Substitutions in a nanobody against a phage tail protein

The target is a phage tail protein from Budviciaceae, possibly a single domain of it: MPLQPHKSNEIRFSMKSLKEQLLTPTKSAVKKNILGADVFIRRLTAQELLDYDEQAERIRESGTAQQQSVHSVEFILNALVDADGNALPVGDLPSAMELLAVHDNPALVDALVEVQKHSVIKIEEAEKNS

The starting nanobody, numbered sequentially along its chain: EVQLQASGGGFVQPGGSLRLSCAASGYIFFNSAMGWFRQAPGKEREFVSAIRRRSGDTTYYADSVKGRFTISRDNSKNTVYLQMNSLRAEDTATYYCAPALPGFFGESEKGYIYWGQGTQVTVSS

Modelled complex:
């Protein structure tokens, strides 16, 4: 039910609580060439980064080499989004095992590092100025 | 914003000791692994030592410093230390500390970021 026309700012009259505003961050997507494809990547949340780091350590301590590789490649896949920062359709992405089957380790490591830097580094242009 | 302050460098005679400190701020979410690297003039930056928080005991050392250097961590101060004993002239370098990217723990500097300014260690008579 549209309450009333109001220029382009109709939604402001239904503003969410401060709590809801703080829990609704702006989505973002940055275009990158990853593993030979032009893709969009997002930044993972602080909780996602903590969970990834804890799981990576558990796998390193008691997991197989395959589990370690899959977990690392899954970080790359989890960061991929559409141009608007939304989740990609189910089936649009390969599995981690499919990526492991076709890419060498240096390529996968380089991709992983680039995607992870985007989640950790705030100022990327400072790195370009040598 | 991540900030890293390495300190404790100085001049020391061969056989002497120094203790380096690296205090990190703004890096609360990646406080799982920290590494020390060094670079002598005209040489490439090389790995020295790393420590992982999760197990509390996991440490790693380059062969050239093993047995002489000890890395430790005080998680309450978010600080990593490098105790350097039996120093040699070839240990002269600028020492840098850096946090590891999520899931990294190894010798490759590709997995470390936010290198800071470093602290100079000079070993000479």

All structures and binding effects described here come from computation, not from experiment.

The first mutant is S55T+G103N+F104K. In the starting nanobody, S55 in CDR2 hydrogen-bonds to target E57. In CDR3, the G103 backbone hydrogen-bonds to target D53 and R60, while F104 grazes target R60, L112 and Q116. Predicted affinity decreases, so the starting design remains the current lead. The mutant cannot be placed reliably on the target, leaving its contacts unknown. One possibility is that position 103 lies too close to the target to accept a side chain.

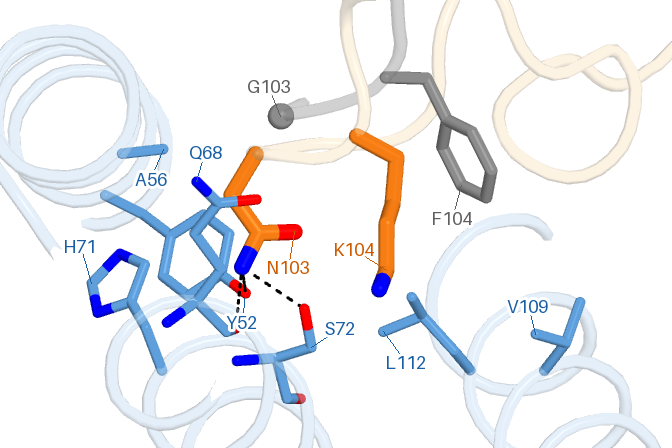
G103N+F104K near target Y52, A56 and L112, with old side chains in gray, new ones in orange and target residues in blue. Throughout, dashed lines are the polar contacts of just the one model drawn; the text goes by what most predictions agree on, which may be fewer bonds.

R54P+L101G replaces a CDR2 arginine that rests on target E57 and forms a salt bridge with E61, and a CDR3 leucine lying against target V113 and Q116. The pair is predicted to destabilize the complex. No dependable binding geometry emerges, but proline lacks the charge and glycine the nonpolar surface of the old residues, so either loss could matter.

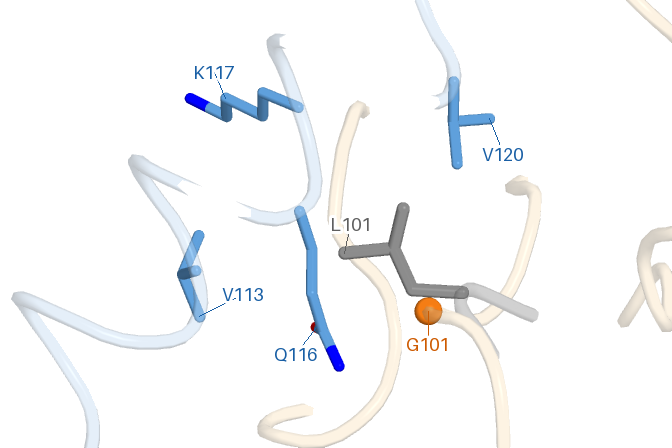
L101G beside target V113, Q116, K117 and V120.

P102V+G103P alters adjacent CDR3 positions. P102 sits against target Y52, Q116 and V120 and hydrogen-bonds to Q116 through its backbone, while the G103 backbone bonds to target D53 and R60. The modelled interaction gets weaker. The new contacts are uncertain, though proline has no amide hydrogen and restricts the backbone, which may prevent the arrangement glycine allows.

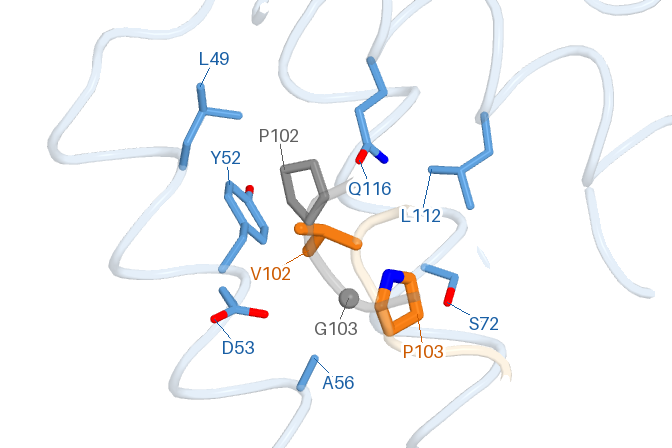
P102V+G103P among target L49, Y52, D53 and Q116.

S55M+G103N changes the serine bonded to target E57 and the glycine bonded to target D53 and R60. This mutant is predicted to bind more weakly, and its placement is unresolved. The recurring loss with substitutions at 103 suggests a need for glycine, although none is tested alone.

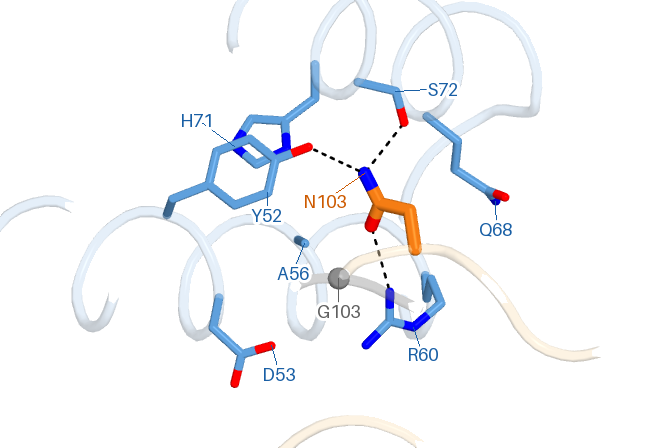
G103N near target Y52, D53, A56 and R60.

In N31F+Y114F, the CDR1 asparagine has no consistent partner, whereas the CDR3 tyrosine touches target V120 and I121 and hydrogen-bonds to the V120 backbone. Predicted affinity increases, and this mutant becomes the current lead. F114 retains only the contact with target I121, and F31 finds no regular partner. Elsewhere, binder F105 gains target A56 and E57, and binder K110 reaches target V109. Binder R52 stops packing against target E57 but also moves away from the like charge of target R60. The benefit may therefore be indirect, and it cannot be assigned to either substitution.

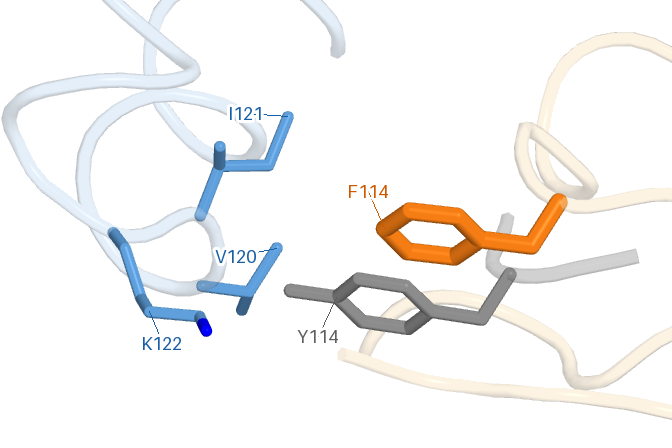
Y114F beside target V120, I121 and K122.

I28T+P102I replaces a CDR1 isoleucine with no lasting target contact and the proline, which now touches and hydrogen-bonds to target Q116 alone. The modelled interaction gets much stronger, and both substitutions are carried forward. The nanobody shifts on the target. I102 keeps the backbone bond and lies against target L49, Y52, D53, Q116 and V120. T28 hydrogen-bonds to the backbone of target V120 through both its backbone and its hydroxyl, and touches target K122. Binder V2, Y27 and F29 gain target I121, V120 and L49, respectively. Isoleucine plausibly fills the space between the target helices while threonine secures CDR1, though their contributions cannot be separated.

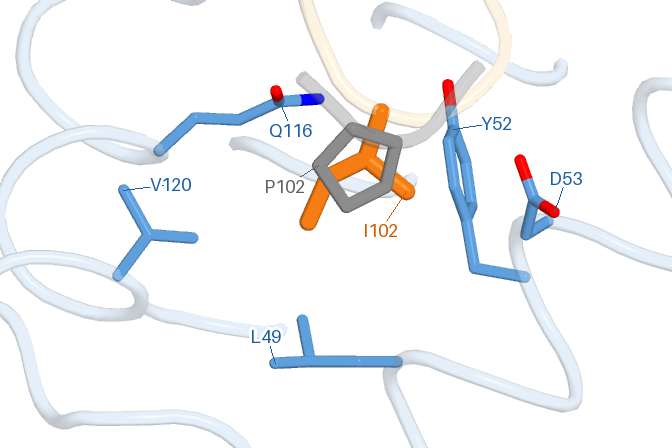
P102I among target L49, Y52, D53, Q116 and V120.

Next comes R54Y+S55N+F105H. In the current lead, R54 forms salt bridges with target D53 and E54, S55 has no regular partner, and F105 brushes target R60. Predicted affinity decreases sharply. Y54 meets target L50, N55 stays unengaged, and H105 hydrogen-bonds to target E57 and leans on R60. The new contacts apparently fail to repay the lost salt bridges and the loss of the packing just gained by binder V2, Y27 and F29.

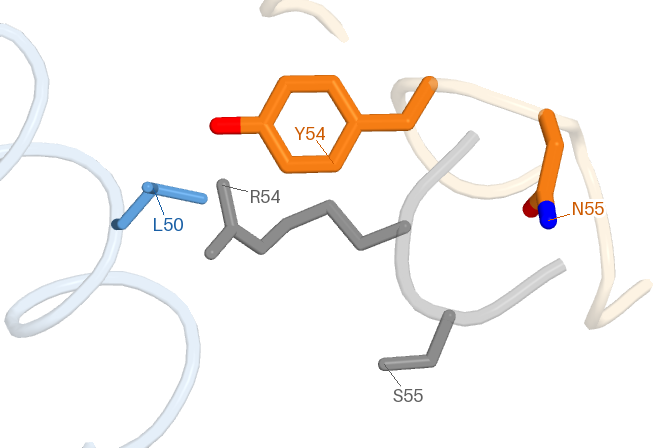
R54Y+S55N near target L50, with the old binder superimposed on the new pose.

R54N+I102F changes the same salt-bridging arginine and the isoleucine that spans target L49, Y52, D53, Q116 and V120. The mutant is predicted to bind far more weakly. N54 makes no persistent contact, and F102 keeps the isoleucine's partners except D53. Binder R53 pairs with target D53, but binder F29 leaves target L49, L50 and D53. The bulkier ring may displace CDR1, compounding the loss of the arginine.

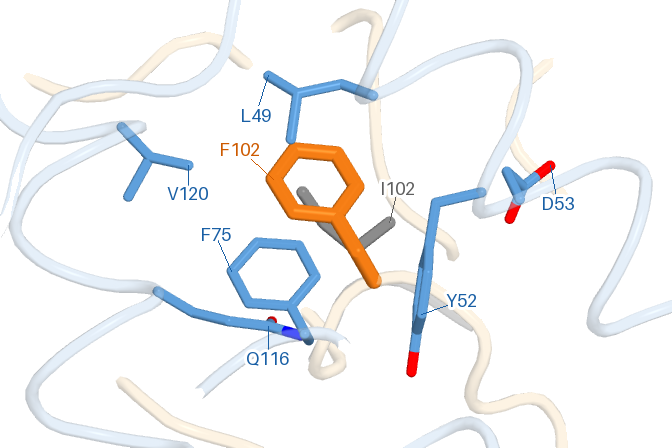
I102F among target L49, Y52, F75, Q116 and V120.

T28P+L101F replaces the threonine bonded to the backbone of target V120 and the leucine against target V113 and Q116. It is predicted to destabilize the complex greatly, and gives no trustworthy structure. Proline offers neither threonine's hydroxyl nor its amide hydrogen, and phenylalanine may fit the leucine's site poorly.

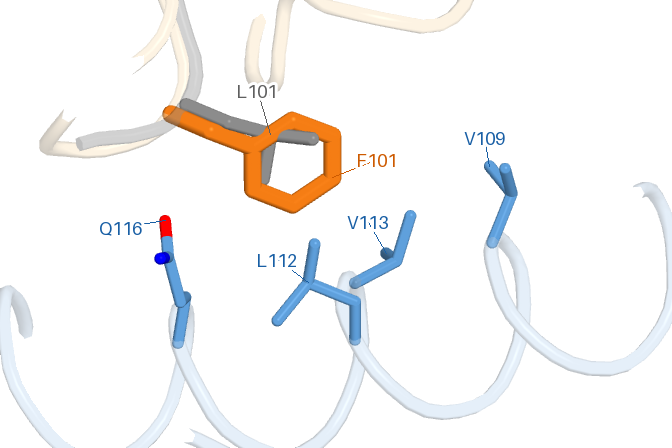
L101F beside target V109, L112, V113 and Q116.

In Y27I+F105G, the CDR1 tyrosine rests on target V120 and the phenylalanine only skims target R60. The modelled interaction gets weaker. Neither new residue holds a contact, and the nanobody shifts. Binder F30 reaches target A46 and L49, but binder T28 loses its hydrogen bonds to target V120. The tyrosine may help position that stretch of CDR1.

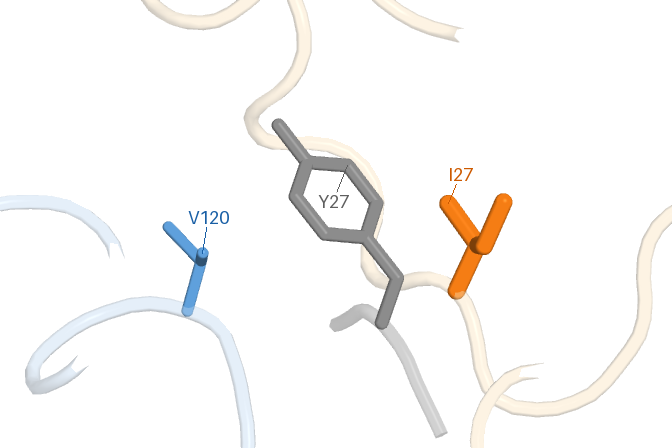
Y27I beside target V120.

R54T+I102L again changes the arginine paired with target D53 and E54 and the isoleucine between the helices. Predicted affinity decreases steeply. T54 is unengaged, and L102 retains target L49, Y52 and Q116 but not D53 or V120. Binder T28 and F29 also lose contacts. Leucine and isoleucine are the same size, so side-chain shape may matter at 102, although the missing salt bridges could also explain the result.

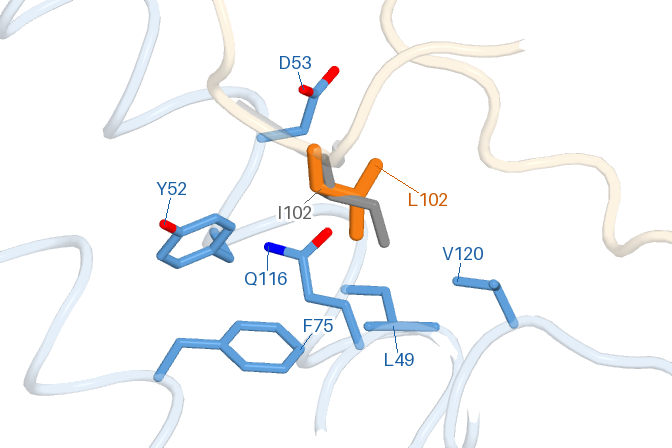
I102L among target L49, Y52, D53, Q116 and V120.

I102V+G103L+F114Q alters that isoleucine, the glycine bonded to target D53 and R60, and the phenylalanine now lying on target K117, V120 and I121. The modelled interaction gets much weaker, with no reliable placement to inspect. Reduced nonpolar surface at 102 and 114 and crowding at 103 are all plausible causes.

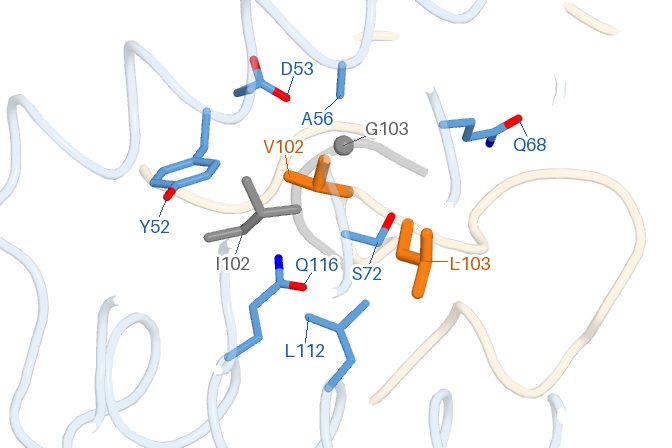
I102V+G103L near target Y52, D53, A56 and Q116.

L101A+I102P shortens the leucine touching target V113 and Q116 and returns the isoleucine between the helices to proline. This mutant is predicted to bind much more weakly. Its contacts cannot be established, but both substitutions probably strip packing from the middle of the interface. Keeping binder T28 is not enough to compensate.

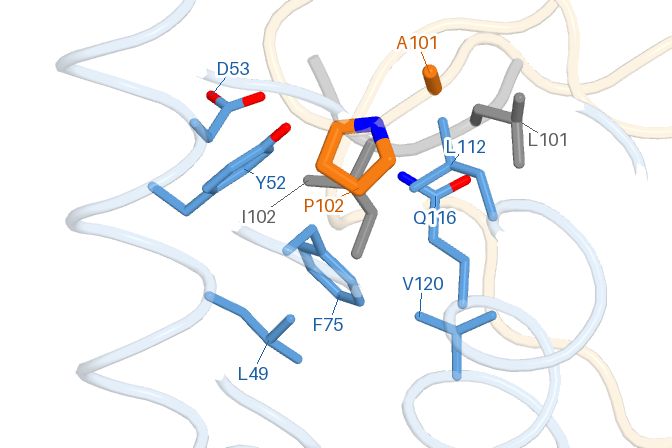
L101A+I102P near target L49, Y52, L112, Q116 and V120.

In S32N+F105W+I113L, the CDR1 serine currently has no stable partner, the phenylalanine brushes target R60, and the CDR3 isoleucine touches target V113. The combination is predicted to stabilize the complex and becomes the current lead. W105 lies across target A56, E57 and R60, L113 reaches target K117 as well as V113, and N32 only grazes target V120. Binder F31 gains target A46 and L49, and binder R53 packs against target D53, while binder V2 and F29 lose contacts. The broad indole plausibly covers alanine and the aliphatic parts of the charged side chains well, but the other substitutions may share the credit.

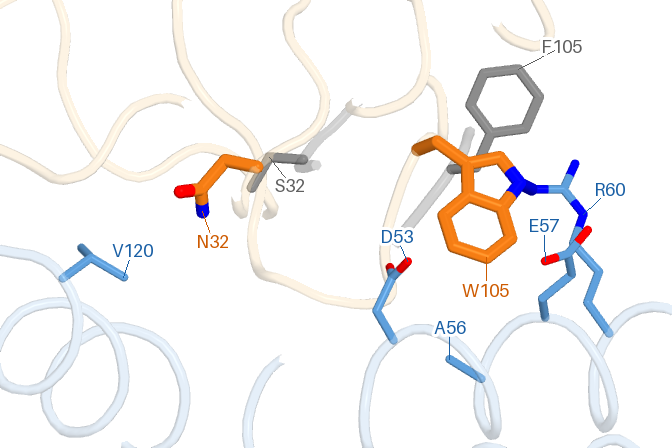
S32N+F105W with target D53, A56, E57, R60 and V120.

F31Y+L101D changes the phenylalanine on target A46, L49 and L50 and the leucine on target L112, V113 and Q116. Predicted affinity decreases greatly, and the binding geometry is left uncertain. Both substitutions bring polar groups to largely nonpolar patches, where burying aspartate's charge is likely to be especially costly.

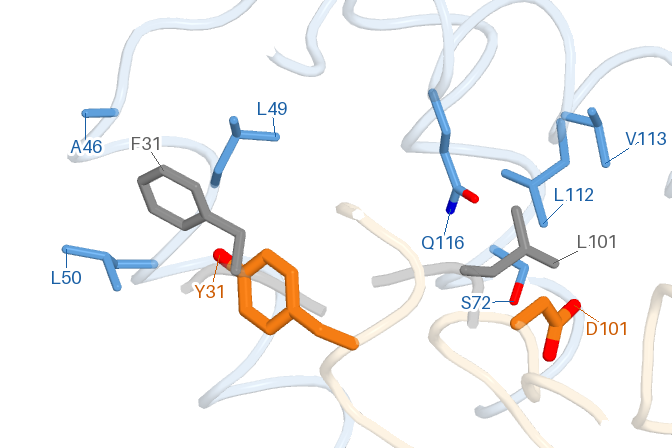
F31Y+L101D with target A46, L49, L50, L112, V113 and Q116.

Y27D+R53F+W105G replaces the tyrosine on target V120, a CDR2 arginine salt-bridged to target D53, and the tryptophan across target A56, E57 and R60. The modelled interaction gets far weaker. D27 just reaches target I121, G105 scarcely meets target R60, and F53 has no lasting partner. The nanobody shifts, breaking the backbone bonds from binder G26 and T28 to target K122 and V120. Binder R54 takes over the salt bridge, which apparently cannot offset the lost aromatic packing and backbone pairing.

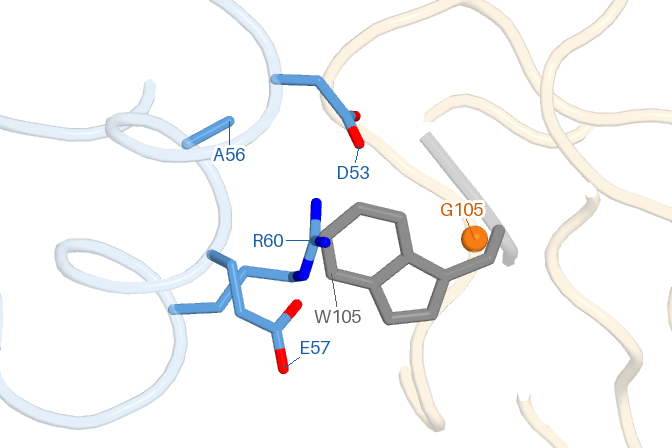
W105G beside target D53, A56, E57 and R60.

In F30Y+W105P+F114Y, F30 in CDR1 lightly touches target L50, W105 covers target A56, E57 and R60, and F114 rests on target K117, V120 and I121. The mutant is predicted to bind far more weakly. Y30 is unengaged, while P105 and Y114 merely graze target R60 and I121, respectively. Binder R52 also approaches the like charge of target R60. Lost packing at 105 and 114 is the likely cause, consistent with the earlier gains when tryptophan and phenylalanine enter those positions.

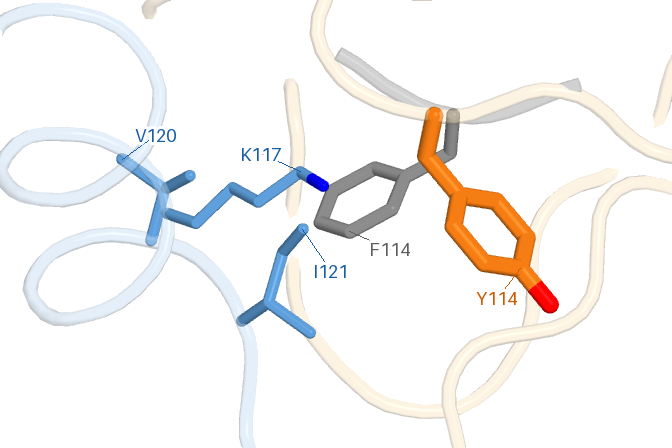
F114Y beside target K117, V120 and I121.

The best design overall carries I28T+N31F+S32N+P102I+F105W+I113L+Y114F. It is predicted to bind far more tightly than the starting nanobody, and its interface is modelled with confidence.

Its sequence: EVQLQASGGGFVQPGGSLRLSCAASGYTFFFNAMGWFRQAPGKEREFVSAIRRRSGDTTYYADSVKGRFTISRDNSKNTVYLQMNSLRAEDTATYYCAPALIGFWGESEKGYLFWGQGTQVTVSS

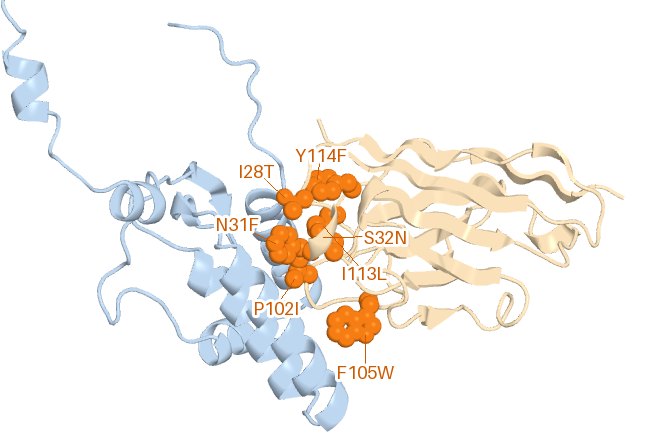
The final complex, with the target in pale blue, the binder in pale orange and side chains that differ from the start as orange spheres.

The predictions favor a binder that lays nonpolar side chains along the target's helices, though every lesson here comes from substitutions made in combination. At the center, they favor leucine at binder position 101 against target L112, V113 and Q116, isoleucine at 102 against target L49, D53 and Q116, and glycine at 103 with its backbone bonded to target D53. Around this core, binder W105 covers target A56, E57 and R60, binder F31 covers target A46, L49 and L50, and binder L113 and F114 together cover target V113, K117, V120 and I121.

Polar contacts complete the modelled interface. Binder G26 and T28 pair with the backbone of target K122 and V120, with binder Y27 packed between them, and binder R52 and R53 meet the acidic patch of target D53 and E57. Mutants that remove binder R54 also fare worse, although it has no steady contact in the final complex. The predictions argue against adding a side chain at binder position 103, changing the size, shape or polarity of 101 and 102, shrinking the aromatic residues at 27 and 105, making 31 or 114 more polar, and giving up positive charge in CDR2.